# Design review: a minibinder against a Salmonella usher protein

The binder covers a mostly greasy face of the target: strands lined with valine, isoleucine, leucine and tyrosine, with charged residues around the rim and a loop that leaves backbone groups open to hydrogen bonding. The target is a fimbria/pilus outer membrane usher protein from Salmonella enterica, possibly one domain of it. Ushers help assemble pili and export them across the outer membrane. Nothing here was tested at the bench: the structures and the binding outcomes are all computational predictions.

Target sequence: RLNDTIAIINAPYLEGAAVQGRPYLRTNAKGYAVFEALTPYRQNFISLDVSESESDVALLGNRKVTVPYRGAVVLVDFETETSKPFYFLARRADCEP

Starting binder sequence: STVRIFPIDDAEFQEVAKDVYESLYGSPEGFSDDPDSIRDLWSEDSDAFLEALLEFLEEKAKQ

The two are predicted to dock like this:
């Protein structure tokens, strides 16, 4: 009865990433989003855009592709990394030059 | 390995949604199995729905 094919996007801890083609759809605090209405039996590109994300989590690849059958649930895992340098954001209050 | 495709039929999907509804509202009363109501449920409470669905899919994959 649920006549849909969906993808679950999992980008661990990457909050606020926009899904291309669905600009109101964003990953939540755990990095999940649901991409509805995949096209069965065709290539579906799922891409994340982090330009508006406030998260300091890095995205190591922003595009995945899937060719689902009708009624499938597709889990799309993106690789993320929390290795952004923390100490390089130390104060720039030395206005001596 | 980064894209996994899981079989789930409509009855299985509705059962997950019903379990989520019962968890959120304390009762199965008022649960609707029509597709729009189910989609509204995950739009409003996506973390609970996604966690339940993933748990179901992982358990099913062991069979």
């Amino acid at each position: 009865r649920l006549n849909d094919t969906i993808a679950i996007i999992n980008a661990p801890y990457l909050e606020g990433a926009a899904v291309q083609g669905r600009p109101y759809l964003r990953t939540n605090a755990k990095g999940y989003a649901v991409f509805e209405a995949l096209t069965p039996y065709r290539q579906n590109f799922i891409s994340l855009d982090v330009s508006e994300s406030e998260s300091d989590v890095a995205l190591l690849g922003n595009r995945k592709v899937t060719v689902p059958y009708r009624g499938a649930v597709v889990l799309v895992d993106f690789e993320t990394e929390t290795s952004k340098p923390f100490y390089f954001l130390a104060r720039r209050a030395d206005c001596e030059p | 390995s980064t894209v996994r495709i899981f079989p789930i039929d409509d009855a299985e999907f509705q059962e997950v949604a019903k379990d989520v509804y019962e968890s959120l509202y304390g009762s199965p009363e008022g649960f609707s199995d029509d597709p729009d109501s189910i989609r509204d449920l995950w739009s409003e409470d996506s973390d609970a729905f996604l966690e339940a669905l993933l748990e179901f899919l992982e358990e099913k994959a062991k069979q």

In the starting model, the binder's first strand (positions 3 to 6) runs beside the target strand holding V73, L75 and D77, joined by backbone hydrogen bonds. Helix 1 sends F13 toward the target's L2 and I6. Helix 2 brings W42, and helix 3 lays a row of leucines over the greasy center. Each design below changes the running best, which at first is this starting binder.

## Design 1: positions 42 and 54

The swaps are W to S at position 42 and L to M at position 54. On helix 2, W42 packs against the target's I6, V34 and E36 and hydrogen-bonds to E36. On helix 3, L54 rests on the target's I8, Y32 and L75.

Should both swaps be adopted, the target is predicted to be held far more weakly, so the running best stays. The model gives no reliable placement for either new side chain. Serine is probably too small to fill tryptophan's place; the methionine's share is unknown.

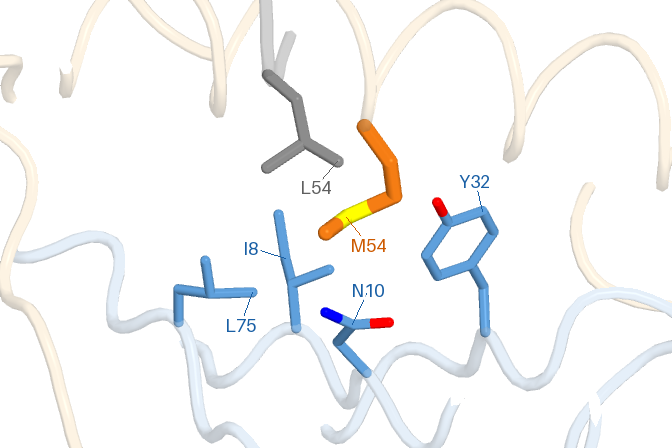
L to M at position 54, with the target's I8, N10, Y32 and L75; the old side chain is gray, the new one orange and the target's residues blue. Each close-up shows one of several predicted models, with close polar atoms joined by dashes; only those that persist from model to model count as bonds in the text.

## Design 2: positions 3 and 4

The swaps are V to T at position 3 and R to E at position 4, both on strand 1. V3 only grazes target residues from K64 to V76. R4 shares a backbone hydrogen bond with the target's L75, packs on it, and forms a salt bridge with D77.

Computationally, the binder carrying both swaps binds far less favorably than the running best, which is kept. The new contacts cannot be placed with confidence. A likely reason is charge: glutamate would face the target's D77, negative against negative.

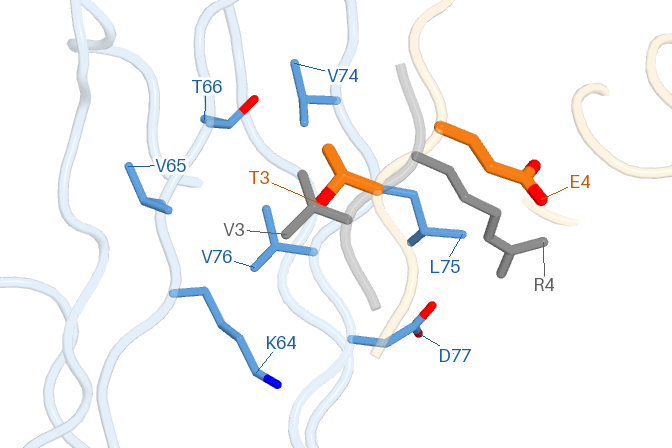
R to E at position 4 and V to T at position 3, with the target's K64, V65, T66, V74, L75, V76 and D77.

## Design 3: positions 50 and 53

The swaps are L to D at position 50 and L to K at position 53, both on helix 3. L50 packs on the target's I8, Y32 and V34, while L53 sits at the margin of I8 and V73.

Logged against the running best, this design is predicted to be worse, and it is not carried forward. Its interface is not modelled reliably. Charged side chains probably pay a price for being buried against such a greasy surface.

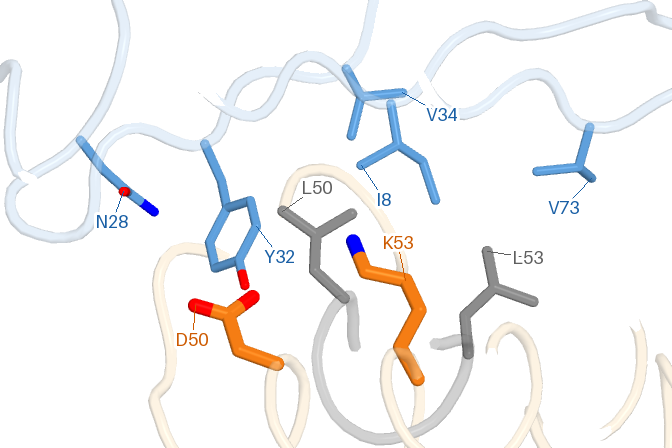
L to D at position 50 and L to K at position 53, laid onto the earlier design's pose, with the target's I8, N28, Y32, V34 and V73.

## Design 4: positions 5 and 57

The swaps are I to Q at position 5 and L to I at position 57. On strand 1, I5 packs on the target's Y69 and V74. On helix 3, L57 packs on V73.

Should both swaps be adopted, the target is predicted to be held far more tightly; this design becomes the running best. The Q5 side chain hydrogen-bonds to the target's backbone at V67 and Y69 and also packs on P68, Y69 and V74. I57 keeps V73. Elsewhere, the binder's I8 gains a backbone hydrogen bond with G71 and L53 reaches I6, though E51 loses its salt bridge with K30. Glutamine's polar amide, which isoleucine lacks, may explain much of this, but the swaps came together.

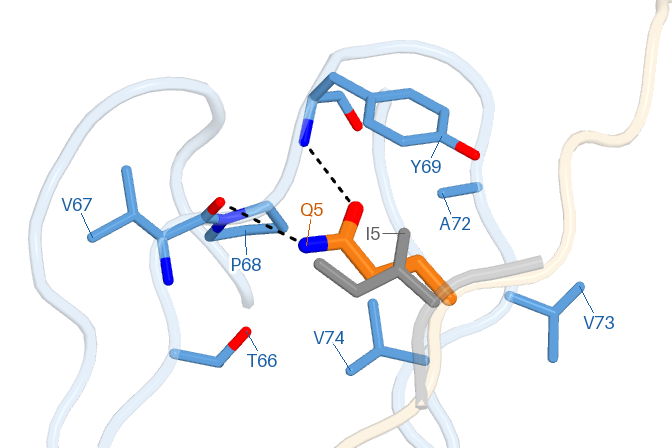
I to Q at position 5, with the target's T66, V67, P68, Y69, A72, V73 and V74.

## Design 5: positions 13 and 29

The swaps are F to M at position 13, on helix 1, and E to D at position 29, in a loop. F13 packs on the target's L2 and I6; E29 has no steady contact with the target.

Computationally, the binder carrying both swaps binds far less favorably than the running best, which stays. M13 keeps L2 but loses I6, and D29 still touches nothing. Nearby, the binder's F6 lets go of L75 and I8 of A72. Methionine lacks phenylalanine's broad aromatic ring, which probably matters here.

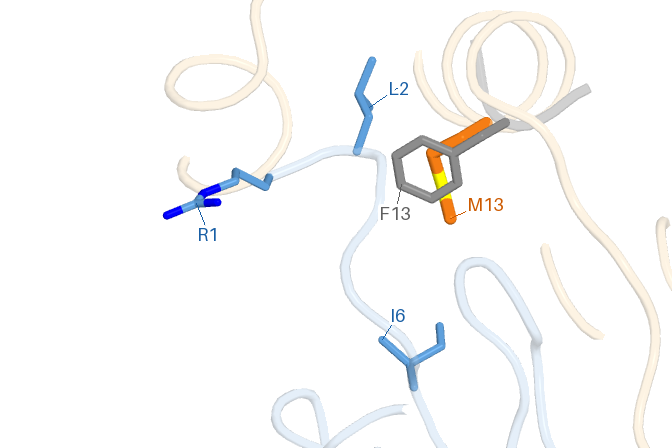
F to M at position 13, with the target's R1, L2 and I6.

## Design 6: positions 2 and 5

The swaps are T to S at position 2 and Q to I at position 5. T2 packs on the target's K64 and shares a backbone hydrogen bond with D77. Q5 makes the loop contacts described in design 4.

Logged against the running best, this design is predicted to be far worse, and the running best is unchanged. S2 keeps the D77 bond and hydrogen-bonds to K64. I5 retains Y69 and V74 but loses P68 and both hydrogen bonds to the target's backbone. New polar contacts at the binder's D47 and E51 do not make up for it. The loss of glutamine's polar group is the likelier cause, though not an isolated one.

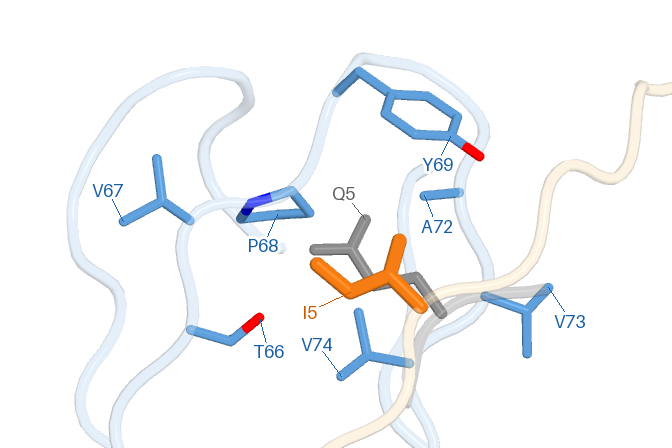
Q to I at position 5, with the target's T66, V67, P68, Y69, A72, V73 and V74.

## Design 7: positions 2 and 57

The swaps are T to I at position 2 and I to L at position 57. T2 sits by the target's K64 and D77, and I57 packs on V73.

Should both swaps be adopted, the target is predicted to be held far more weakly, so neither is kept. There is no dependable pose to compare. Isoleucine may suit this charged neighborhood poorly, but the size of the drop remains unexplained.

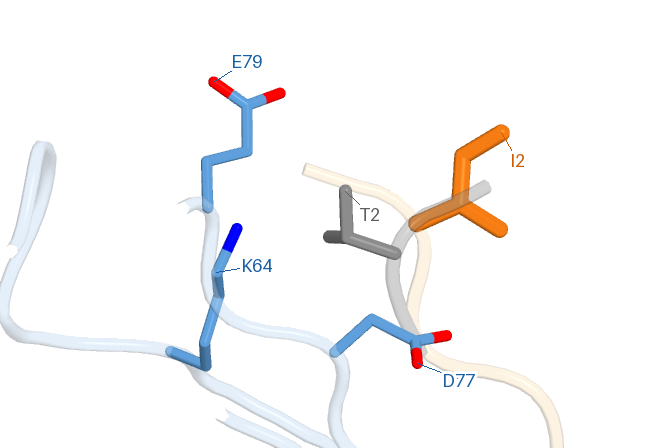
T to I at position 2, with the target's K64, D77 and E79.

## Design 8: positions 10 and 35

The swaps are D to E at position 10, on helix 1, and P to E at position 35, on helix 2. D10 forms a salt bridge with the target's R1; P35 merely skirts the same arginine.

Computationally, the binder carrying both swaps binds more favorably than the running best, and it takes over that role. E10 now touches R1 and N3 only lightly, while E35 packs on R1. The binder's I8 gains a backbone hydrogen bond to N3, and F13 also packs on N3. A negative side chain at position 35 plausibly suits the positive R1, but the two swaps were not separated.

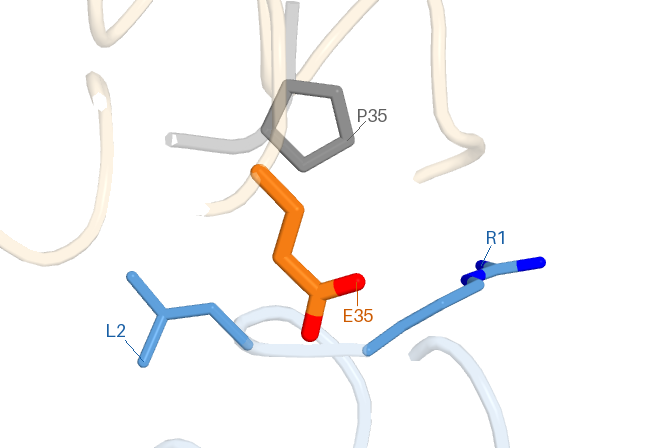
P to E at position 35, with the target's R1 and L2.

## Design 9: positions 50 and 56

The swaps are L to Q at position 50 and F to R at position 56, both on helix 3. L50 packs on the target's I8, Y32, A33 and V34, and F56 on V73.

Logged against the running best, this design is predicted to be far worse and is dropped. The variant's contacts are not resolved. Both swaps put polar groups against greasy residues, a probable shared fault.

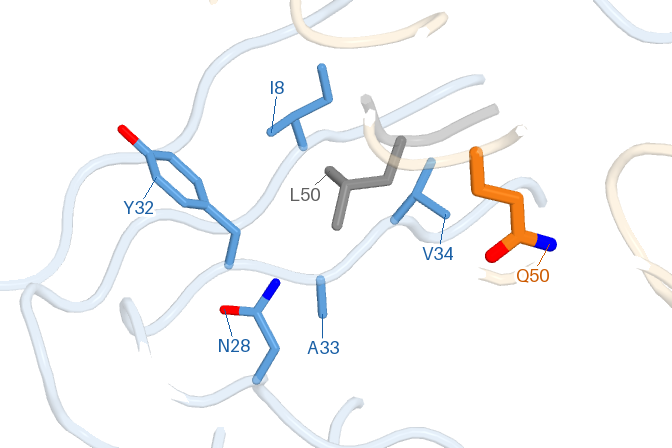
L to Q at position 50, laid onto the earlier design's pose, with the target's I8, N28, Y32, A33 and V34.

## Design 10: positions 4 and 35

The swaps are R to Q at position 4 and E to L at position 35. R4 pairs with the target's L75 through the backbone and with D77 through a salt bridge. E35 packs on R1.

Should both swaps be adopted, the target is predicted to be held far more weakly; the running best remains. No trustworthy pose emerges. Each swap removes a charge that sits near its opposite on the target, which may be the reason.

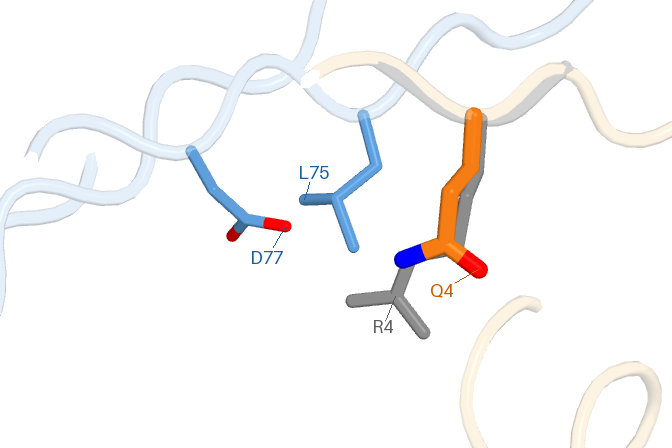
R to Q at position 4, with the target's L75 and D77.

## Design 11: positions 2 and 13

The swaps are T to S at position 2 and F to M at position 13. T2 shares its backbone hydrogen bond with the target's D77; F13 packs on L2, N3 and I6.

Computationally, the binder carrying both swaps binds far less favorably than the running best, which is retained. S2 keeps its bond, but M13 holds only L2. The binder's I8 also loses N3 and A72, and L50 loses A33. The missing aromatic ring is again the more plausible cause.

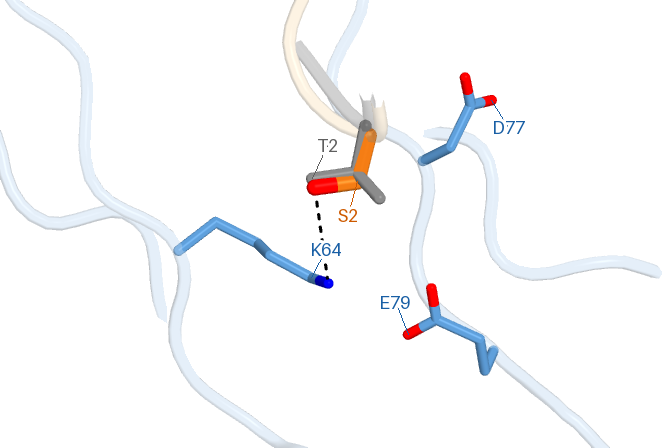
T to S at position 2, with the target's K64, D77 and E79.

## Design 12: positions 5 and 57

The swaps are Q to T at position 5 and I to Q at position 57. Q5 hydrogen-bonds to the target's backbone at V67 and Y69; I57 packs on I8 and V73.

Logged against the running best, this design is predicted to be far worse, and nothing changes. Its contacts cannot be modelled with confidence. Threonine is polar but shorter than glutamine, and glutamine at 57 is polar among greasy residues; either could contribute.

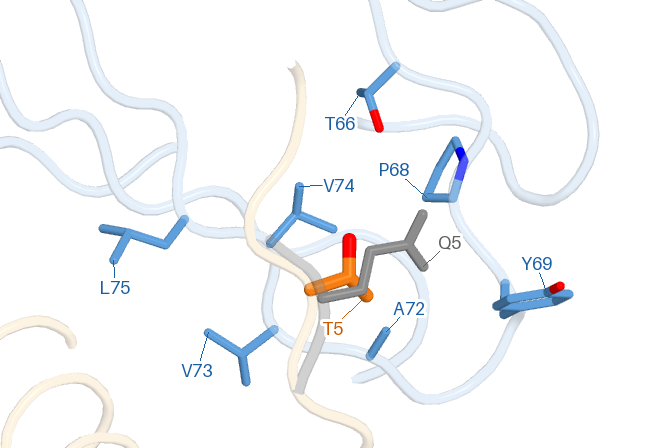
Q to T at position 5, laid onto the earlier design's pose, with the target's T66, P68, Y69, A72, V73, V74 and L75.

## Design 13: positions 3 and 35

The swaps are V to T at position 3 and E to Y at position 35. V3 lightly touches the target's V65, T66, V74, L75 and V76, and E35 packs on R1.

Should both swaps be adopted, the target is predicted to be held far more weakly, so both are set aside. T3 packs on T66 and V76, and Y35 on R1 and L2, yet the binder's I8 loses its hydrogen bond to N3. Tyrosine lacks glutamate's charge beside R1, but the contacts do not account for so large a drop.

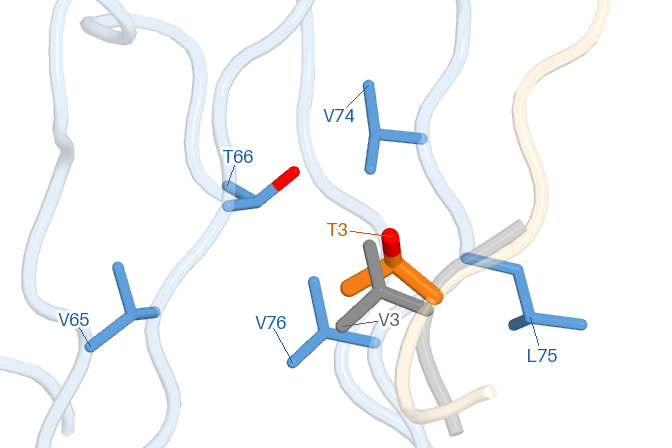
V to T at position 3, with the target's V65, T66, V74, L75 and V76.

## Design 14: positions 6 and 54

The swaps are F to Q at position 6 and L to A at position 54. On strand 1, F6 shares a backbone hydrogen bond with the target's V73 and packs on L75. L54 packs on I8 and Y32.

Computationally, the binder carrying both swaps binds far less favorably than the running best, which stands. The new arrangement is unclear. Both swaps probably cost greasy contact, one through polarity and the other through size.

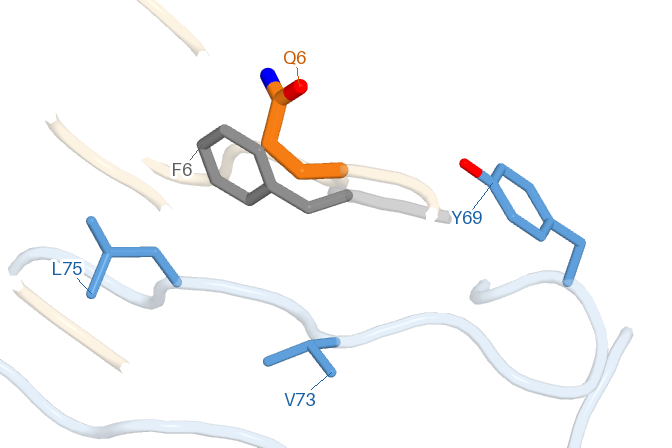
F to Q at position 6, with the target's Y69, V73 and L75.

## Design 15: positions 9 and 56

The swaps are D to K at position 9, in a loop, and F to K at position 56. D9 lies loosely near the target's N3, while F56 packs on V73.

Logged against the running best, this design is predicted to be far worse and goes no further. The model settles on no clear pose. Lysine's charge is a poor match for V73, which may explain part of the loss.

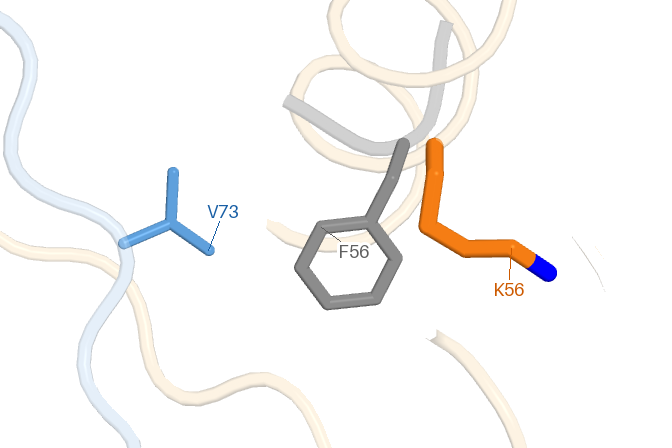
F to K at position 56, with the target's V73.

## Design 16: positions 4 and 51

The swaps are R to H at position 4 and E to R at position 51. R4 holds the target's L75 and D77 as before; E51, on helix 3, only brushes N28.

Should both swaps be adopted, the target is predicted to be held far more weakly, leaving the running best in place. H4 keeps the backbone bond and packs on L75, but the salt bridge with D77 is gone. R51 makes no steady contact. The binder's F6 loses L75, and I8 and F13 lose N3. Histidine carries a positive charge less readily than arginine, a likely factor.

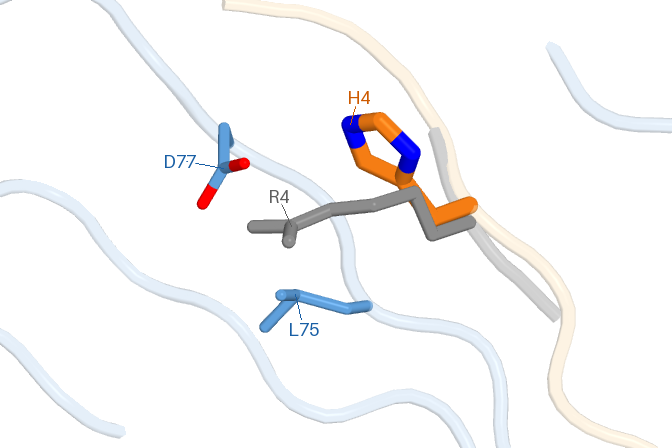
R to H at position 4, with the target's L75 and D77.

## Design 17: positions 6 and 35

The swaps are F to Y at position 6 and E to H at position 35. F6 pairs with the target's V73 and packs on L75; E35 packs on R1.

Computationally, the binder carrying both swaps binds far less favorably than the running best, which is unchanged. The variant's contacts remain uncertain. Tyrosine adds a polar hydroxyl near greasy L75, and histidine gives up the negative charge near R1; either may hurt.

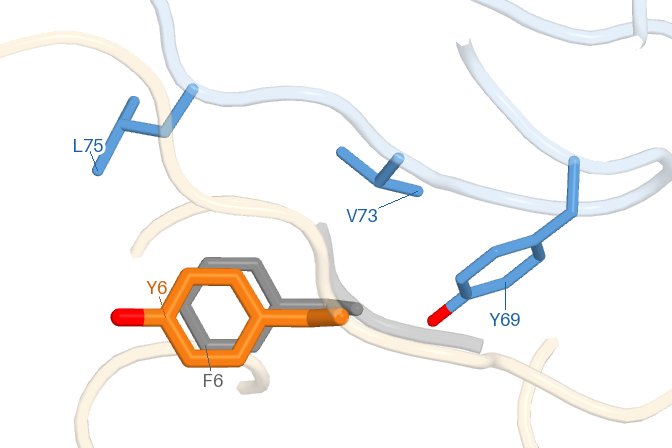
F to Y at position 6, with the target's Y69, V73 and L75.

## The design that stands

The overall best is the design reached at design 8, which carries Q5, E10, E35 and I57. It is predicted to bind far better than the starting binder.

Final binder sequence: STVRQFPIDEAEFQEVAKDVYESLYGSPEGFSDDEDSIRDLWSEDSDAFLEALLEFIEEKAKQ

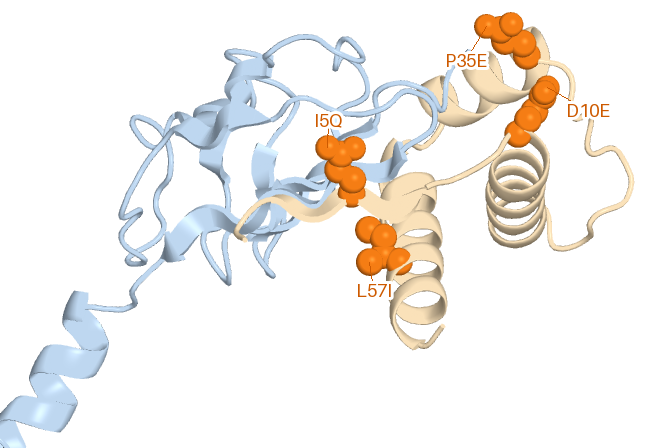
The whole final complex, target pale blue and binder pale orange, with the side chains that differ from the start as orange spheres.

## What this target wants from a binder

The predictions favor a strand that pairs with the target's V73, L75 and D77 through its backbone. On that strand, they favor arginine at position 4, near D77: glutamate, glutamine and histidine all fare worse there. At position 5 they favor glutamine, whose side chain reaches the target's backbone at V67 and Y69; isoleucine and threonine both lose. Position 6 favors phenylalanine over glutamine or tyrosine.

The greasy center favors side chains to match: phenylalanine at 13 and 56, tryptophan at 42, and leucine at 50, 53 and 54. Polar or charged replacements at 50, 53 and 56 all lose, as do smaller or differently shaped ones at 13, 42 and 54. Position 57 favors a greasy residue, with isoleucine in the best design.

Near the target's R1, glutamate at 35 is favored over leucine, tyrosine and histidine. Position 10 stays acidic throughout, so its need for charge is untested. Threonine at 2 and valine at 3 are best left alone, though the contacts do not show why.

Every design changed two positions at once, so these are leanings rather than proofs. The most useful next step is to test the swaps singly, starting with Q5 and E35.